Antibody Fv substitutions against a bacterial four helix bundle protein

How does an antibody grip a helical surface that mixes arginines, glutamates and polar side chains with an exposed phenylalanine? The charges need partners to offset the loss of water, while the aromatic ring needs nonpolar cover. That was the problem posed by this site on a bacterial four helix bundle protein. Nothing here was measured: the complexes were predicted, and effects on binding were judged from their computed interfaces.

Target: MGNGEWAVGGDRPHERLDAWQQGTLLVKAIYGLSAGFPAEERFGLTQQMRRAAVSIPSNLAEGSARNGAREYAHFISVARGSLAELTTQIQIARMLGHLDDTTEILTLTDHVGRLLTGLHRKWSAQ

Starting Fv: VH: EVQLVESGGGLVQPGGSLRLSCAASGFDLELYEIHWVRQAPGKGLEWVAATVVKEGATTYADSVKGRFTISADTSKNTAYLQMNSLRAEDTAVYYCARQADPDSGYFLYWGQGTLVTVSS VL: DIQMTQSPSSLSASVGDRVTITCRASQSVSNFVAWYQQKPGKAPKLLIYSASSLQSGVPSRFSGSRSGTDFTLTISSLQPEDFATYYCQQDYSGYTFGQGTKVEIK

In silico complex, binder last:
């Protein structure tokens, strides 16, 4: 039996996190928005935004699989950094004319940001 | 099990052409980016080219633009690097590599490499 | 193009030493830096991704960190199997490797 809550085949804690769930919705939204970007951006801004978006739920999943609150807080911090970069890239995409109305996507990034901040505070407090 | 196997390297004269193959197994090539990375003898790694296999988008290092063409045949699960107008500085071991996940840009899977020697 | 300037180009160290290798990006690359180990005649092996995340199966003595555009690979206690060449690579925009750092036995 060992540590039953950590056993293979138990629940995956990250899949129950609001931050992970909203992070995966953010990934879907970024792929949808960036699909309309000019082909010249495919290995530029499109690549950058998709990399930043995927990093968010991926780091939450990785962190929850590691041992210890300090390690988990580190992965949450990486996810928060990726969200900050993605938010900037959305603004750049609008400035370049690749996006018109960013209200909905920035609302989603704000929501994910609040969830990540709360999660980071929880695991950083020991 | 993910595997990448390069072939088609060899000795070629300057100005010549060579086509490298990267046979993929254990995954569907269409779902990933495939990259070529080369290493001249005693030198560091140099990224060469990439393709998003499903979309056909390609990008090349400046050193090979106009001379090299990356492509893929999904029915054979194989990527290719067509190298034309070869120069001595193209002498290298050529690796094909796959991203760790469809949207990552770091390489978890590598072939063992195939040597291209461009010499008179 | 984004350049990755790696230093030192080589170093000599003893088993048990703490080894630090740095890589500077010519512009911001966010956290999109990976580190690879390569032994002679072998393909590169991924060690670190996203600047600081340890790849599965890589010993915990390897770590990565970021400060702005400066990235660091640290080996906390060098082992005999760690004598190799190390490369950083960015994938924020394009794909660019550093020139490598050879770690040799003293």
């Amino acid at each position: 039996m060992g540590n039953g809550e950590w056993a293979v085949g138990g629940d995956r804690p990250h899949e129950r996190l609001d931050a992970w769930q909203q992070g995966t919705l953010l990934v879907k939204a970024i792929y949808g928005l960036s699909a309309g970007f000019p082909a010249e951006e495919r290995f530029g801004l499109t690549q950058q935004m998709r990399r930043a978006a995927v990093s968010i739920p991926s780091n939450l999943a990785e962190g929850s699989a590691r041992n210890g609150a300090r390690e988990y807080a580190h992965f949450i911090s990486v996810a928060r950094g990726s969200l900050a970069e993605l938010t900037t890239q959305i603004q750049i995409a609008r400035m370049l004319g690749h996006l018109d109305d960013t209200t909905e996507i920035l609302t989603l990034t704000d929501h994910v940001g609040r969830l990540l901040t709360g999660l980071h505070r929880k695991w950083s407090a020991q | 099990e993910v595997q990448l196997v390069e072939s088609g390297g060899g000795l070629v004269q300057p100005g010549g052409s060579l086509r490298l193959s990267c046979a993929a197994s254990g995954f569907d090539l269409e779902l990933y980016e495939i990259h070529w990375v080369r290493q001249a003898p005693g030198k560091g790694l140099e990224w060469v080219a990439a393709t998003v296999v499903k979309e056909g988008a390609t990008t090349y290092a400046d050193s090979v633009k106009g001379r090299f063409t990356i492509s893929a045949d999904t029915s054979k699960n194989t990527a290719y690097l067509q190298m034309n107008s070869l120069r001595a500085e193209d002498t290298a071991v050529y690796y094909c590599a796959r991203q760790a996940d469809p949207d990552s840009g770091y390489f978890l899977y590598w072939g063992q490499g195939t040597l291209v020697t461009v010499s008179s | 193009d984004i350049q990755m300037t790696q230093s030192p180009s080589s170093l000599s160290a003893s088993v048990g030493d703490r080894v630090t290798i740095t890589c500077r990006a010519s512009q911001s690359v966010s956290n999109f830096v990976a580190w690879y180990q390569q032994k002679p005649g072998k393909a590169p092996k991924l060690l670190i991704y996203s600047a600081s995340s340890l790849q599965s199966g890589v010993p915990s003595r390897f770590s990565g960190s970021r400060s702005g555009t400066d990235f660091t690979l640290t080996i906390s206690s060098l082992q005999p199997e760690d004598f190799a060449t190390y490369y950083c690579q960015q994938d924020y925009s394009g794909y660019t490797f550093g020139q490598g750092t050879k770690v040799e036995i003293k």

Numbering runs sequentially along each chain. In the starting model, heavy-chain E33 and E55 formed salt bridges with target R42, while heavy-chain E33 and light-chain D91 paired with target R51. Heavy-chain V52, A57 and T59 covered target F43. Each mutant was made from, and compared with, the best design so far, called the parent.

1. Heavy-chain A50V was combined with light-chain S53V/D91H. A50 had grazed target F43, S53 had brushed target N59 and F75, and D91 had formed a salt bridge with target R51. The mutant came out behind in the prediction and had no reliable pose. Removing the acid may have hurt, but either valine could also have been responsible.

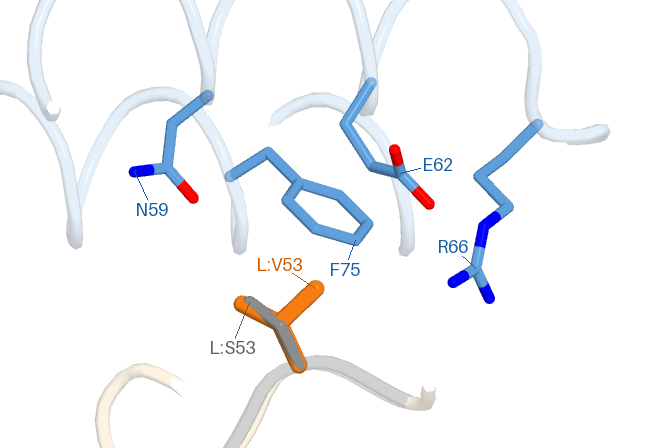
Light-chain S53V overlaid on the parent's pose near target N59, E62, R66 and F75, with the old side chain gray, the new one orange and target residues blue. Only one of the repeated predictions is pictured each time, with dashes for its possible hydrogen bonds; only those that persist from model to model count as bonds in the text.

2. Light-chain S53T/Y92F changed the serine beside target N59 and F75 and the tyrosine resting against target Q48. Binding was predicted to be weaker, and the model could not place the Fv with confidence. Phenylalanine keeps the ring but lacks the hydroxyl, a loss that could not be separated from the added branching at 53.

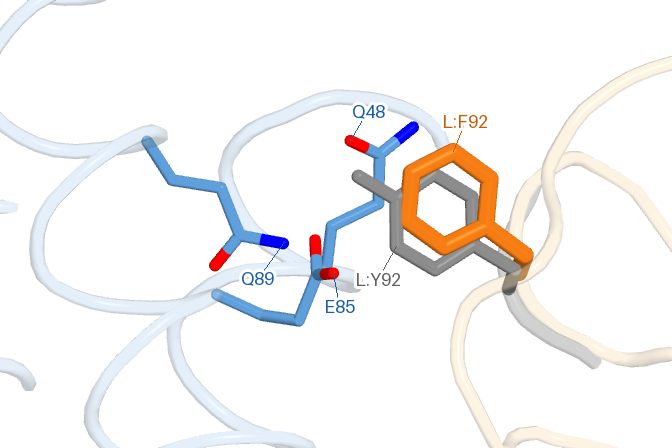
Light-chain Y92F overlaid on the parent's pose, with target Q48, E85 and Q89.

3. Heavy-chain T59W replaced a threonine that packed against target F43. The substitution was predicted to impair binding, and no dependable complex emerged. An indole can stack with phenylalanine, but here it was probably too large for the space.

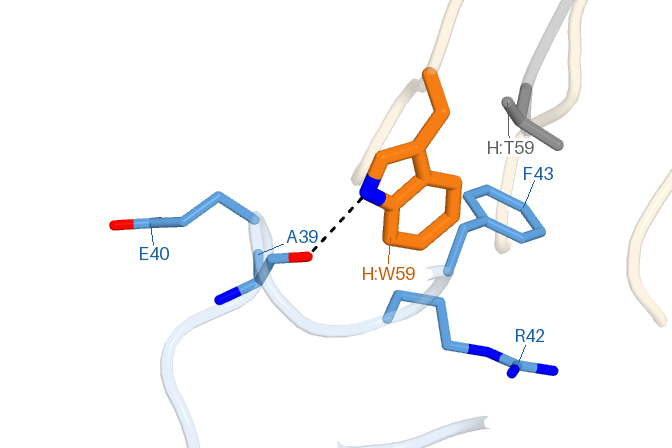
Heavy-chain T59W with target A39, E40, R42 and F43.

4. Light-chain Y92R exchanged the ring lying on target Q48 for a flexible cation. This mutant came out behind in the prediction, with its placement uncertain. Lost aromatic packing or added positive charge near the target's arginines could account for that.

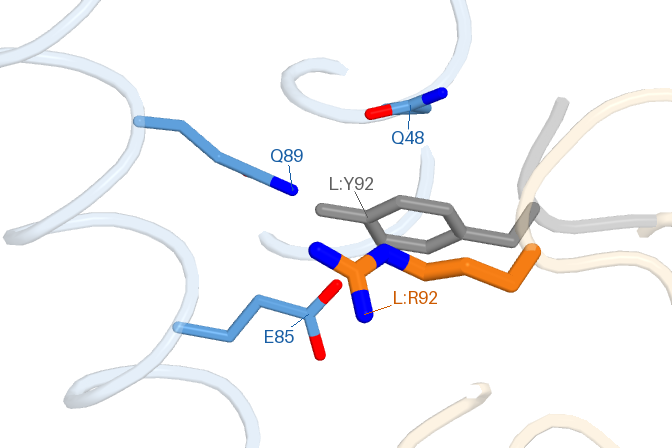
Light-chain Y92R with target Q48, E85 and Q89.

5. Heavy-chain A57Q lengthened an alanine that sat against target F43. The Fv was predicted to bind more weakly and found no convincing pose. A long polar amide was plausibly a poorer neighbour for the ring than a methyl group.

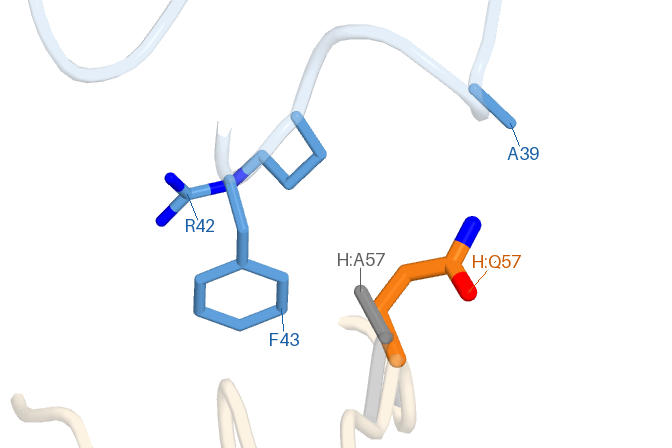
Heavy-chain A57Q overlaid on the parent's pose, with target A39, R42 and F43.

6. Light-chain Y92L/G94N altered the tyrosine on target Q48 and a glycine at the edge of target F43. The prediction put the pair behind the parent, without a trustworthy structure. Losing either the ring or glycine's backbone freedom might have unsettled CDR-L3.

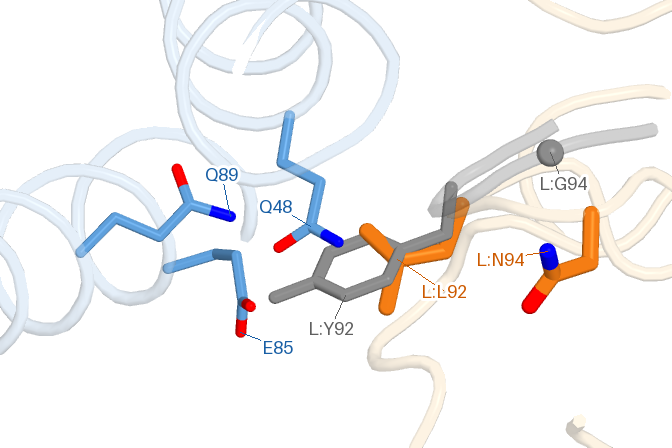
Light-chain Y92L/G94N with target Q48, E85 and Q89.

7. Heavy-chain T58I came with light-chain S53P/Y92I. T58 had lightly touched target F43, S53 had skimmed target N59 and F75, and Y92 had packed against target Q48. Together they were predicted to impair binding, and the pose was unresolved. The tyrosine was again a suspect, though proline could also have strained CDR-L2.

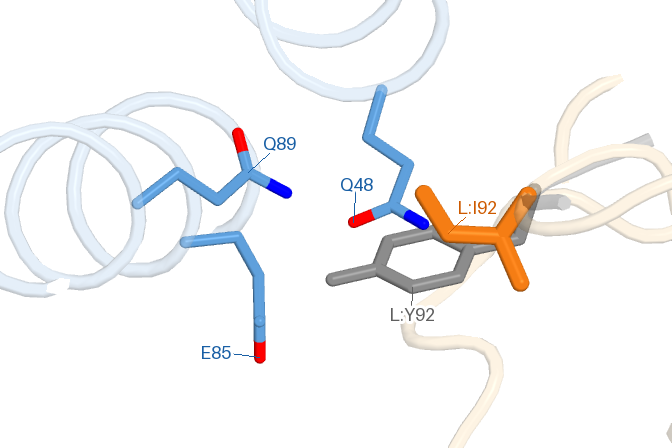
Light-chain Y92I overlaid on the parent's pose, with target Q48, E85 and Q89.

8. Heavy-chain A50L/E55D was paired with light-chain S53N. E55 had formed a salt bridge with target R42, while A50 had only grazed target F43, and S53 target N59 and F75. Weaker binding was predicted, with no reliable geometry to inspect. Aspartate may have fallen short of the arginine, or leucine may have crowded the phenylalanine. The starting Fv remained the parent.

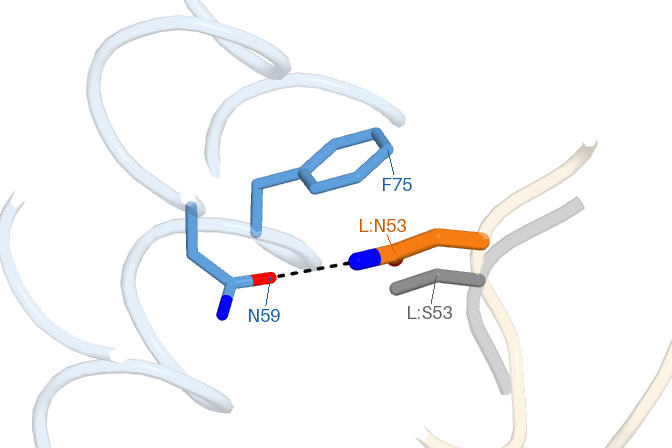
Light-chain S53N with target N59 and F75.

9. Heavy-chain G56D/S104L changed a glycine with no lasting target contact and a serine that just reached target R51. The mutant was predicted to bind more tightly and became the parent. In a shifted pose, L104 packed against R51, while D56 stayed clear of the target. Light-chain Y95 also packed against R51, and hydrogen bonds appeared from light-chain Y92 to target E85 and from light-chain S52 to target H74, the latter involving backbone. Leucine plausibly suited the arginine's hydrocarbon stem, although neither substitution was tested alone.

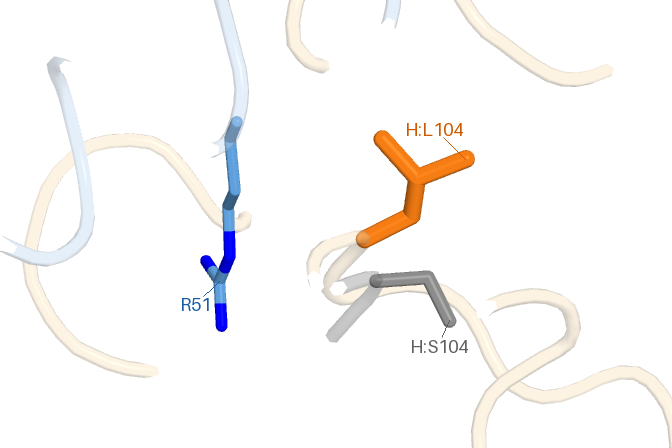
Heavy-chain S104L with target R51.

10. Heavy-chain T58R joined light-chain D91T/S93N. T58 had brushed target F43, S93 had brushed target Q48, and D91 had held target R51 through a salt bridge and a backbone hydrogen bond. This combination came out ahead in the prediction and was carried forward. T91 kept the backbone bond, N93 packed against Q48, and R58 remained peripheral.

The pose moved again. Heavy-chain E33 traded its salt bridge to target R51 for one to R42, and heavy-chain A50 and A57 packed against target F43 and R42, respectively. Heavy-chain D103 lost its hydrogen bond to target Y31, and light-chain S30 its packing on target E85. Better seating around R42 and F43 may have outweighed those losses. The acid at light-chain 91 was evidently dispensable in this setting.

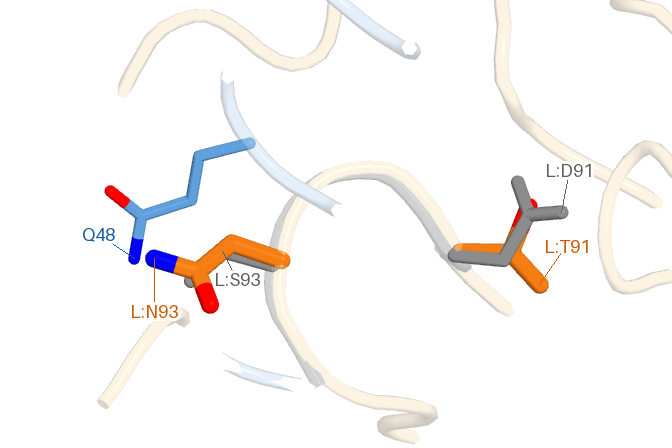
Light-chain D91T/S93N with target Q48, the old binder overlaid on the new pose.

11. Heavy-chain A50S/G105R replaced the alanine now packed against target F43 and a glycine grazing target R51. The mutant fell far behind in the prediction and lacked a credible pose. A bulky cation beside R51 could have clashed or been repelled, and serine would have offered F43 a more polar surface.

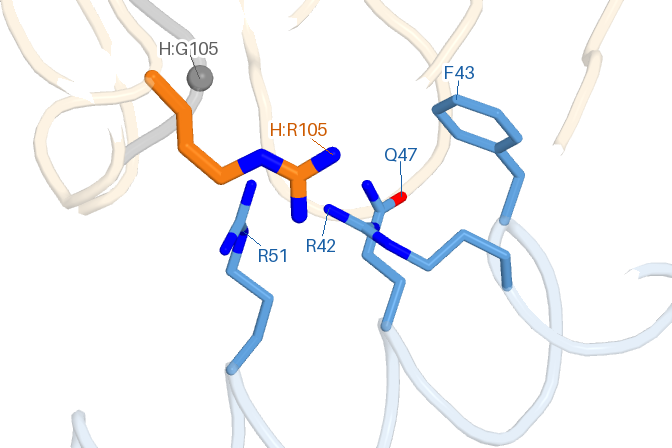
Heavy-chain G105R overlaid on the parent's pose, with target R42, F43, Q47 and R51.

12. Heavy-chain P102D replaced a CDR-H3 proline that made no persistent contact with the target. It was predicted to improve binding greatly, giving a new parent. D102 made no steady contact either, but neighbouring D103 regained its hydrogen bond to target Y31, while light-chain N93 lost its packing on target Q48. These contacts hardly explain so large a gain. A freer loop or extra negative charge near the target's arginines might have contributed.

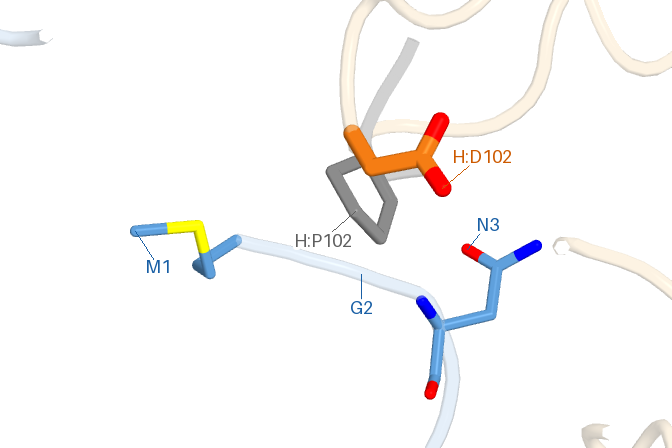
Heavy-chain P102D with target M1, G2 and N3.

13. Heavy-chain V52L accompanied light-chain F32V/Y92V. V52 had lightly touched target R42 and F43, and F32 had lain across target R51, V54 and S55. Y92 had packed against target R51 and E85 and hydrogen-bonded to E85. The mutant was predicted to bind far more weakly, with no settled pose. Stripping the aromatic rings from around R51 was the likeliest cause, though the leucine was not tested separately.

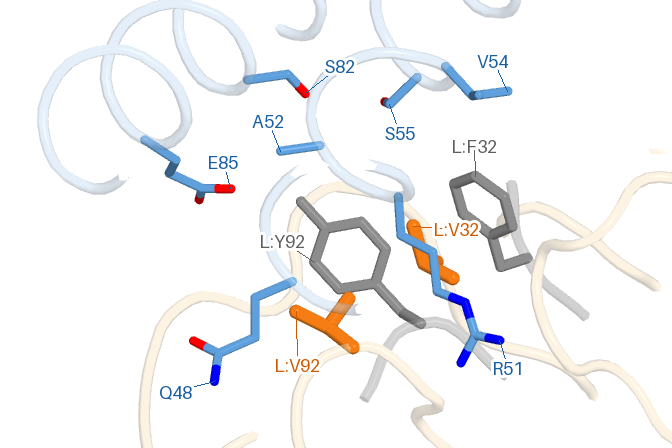
Light-chain F32V/Y92V with target Q48, R51, A52, V54, S55, S82 and E85.

14. Heavy-chain A50V and light-chain Y92A enlarged the alanine on target F43 and truncated the tyrosine spanning target R51 and E85. The prediction placed this mutant far behind. V50 still packed against F43, but A92 only skimmed target G44, Q47 and Q48. As the Fv shifted, heavy-chain E33 regained its salt bridge to R51 but left F43, and heavy-chain A57 and D103 lost their contacts with target R42. New light-chain contacts, S30 to E85 and F32 to target A52, apparently could not compensate. The missing tyrosine seemed the more likely cause.

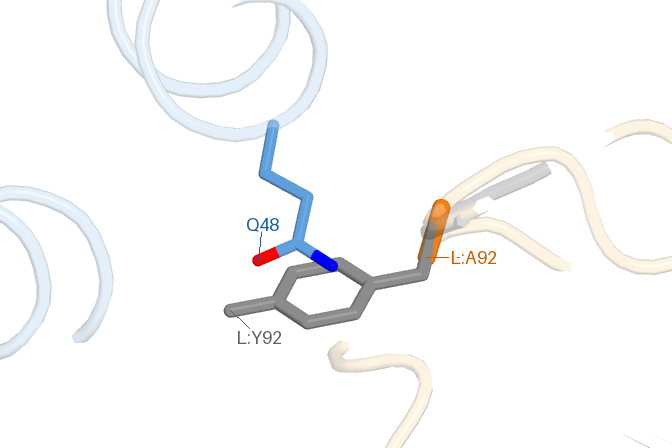
Light-chain Y92A with target Q48, the old binder overlaid on the new pose.

15. Light-chain Y92D put an acid in place of the same tyrosine between target R51 and E85. On its own, it was predicted to impair binding severely. D92 formed no salt bridge with R51 and only brushed target Q47 and Q48. The pose shifted, and heavy-chain D103 lost its bonds to target R42 and R51, while light-chain S30 switched from target S55 to E85. Heavy-chain E33 and L104 gained contacts with R51, seemingly too little to compensate. Aspartate probably could not replace the ring's packing and may have been repelled by E85.

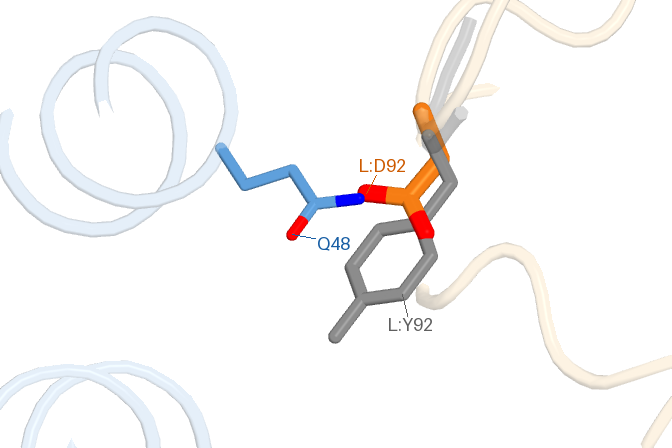
Light-chain Y92D with target Q48, the old binder overlaid on the new pose.

The best design was mutant 12, carrying heavy-chain G56D/T58R/P102D/S104L and light-chain D91T/S93N. It came out far ahead of the starting Fv in the prediction, with a confidently modelled interface.

Final Fv: VH: EVQLVESGGGLVQPGGSLRLSCAASGFDLELYEIHWVRQAPGKGLEWVAATVVKEDARTYADSVKGRFTISADTSKNTAYLQMNSLRAEDTAVYYCARQADDDLGYFLYWGQGTLVTVSS VL: DIQMTQSPSSLSASVGDRVTITCRASQSVSNFVAWYQQKPGKAPKLLIYSASSLQSGVPSRFSGSRSGTDFTLTISSLQPEDFATYYCQQTYNGYTFGQGTKVEIK

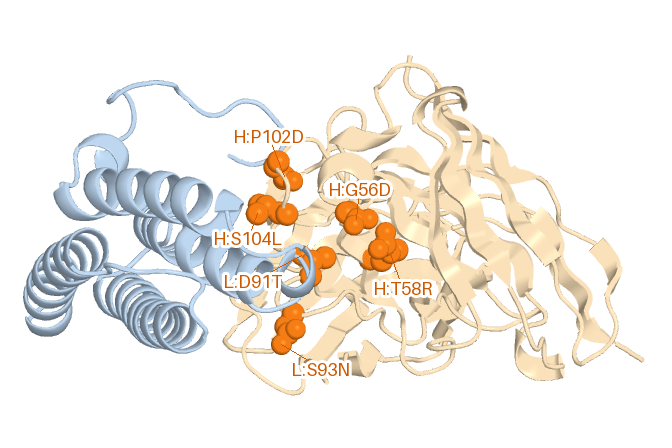
The final complex, with the target pale blue, the binder pale orange and side chains that differ from the start as orange spheres.

For this target, the predictions favored acids around R42, supplied by heavy-chain E33, E55 and D103, with D103 also bonding to target Y31. Target F43 was covered by compact heavy-chain A50, A57 and T59, together with light-chain Y95. Target R51 needed no salt bridge in the final model. It was held by the rings of light-chain F32 and Y92 and by backbone hydrogen bonds involving heavy-chain D103 and L104 and light-chain T91. Light-chain S30 added hydrogen bonds to target S55 and N59, and light-chain framework R66 paired with target E62.

The predictions also favored aspartate over proline at heavy-chain 102, despite its lack of direct contact, and keeping tyrosine at light-chain 92, where it could both pack on target R51 and hydrogen-bond to E85. Every mutant lacking that tyrosine fell behind. They argued against bulky replacements at heavy-chain 57 and 59 and, less certainly because those substitutions came in combinations, against changing heavy-chain A50, shrinking light-chain F32 or placing arginine at heavy-chain 105.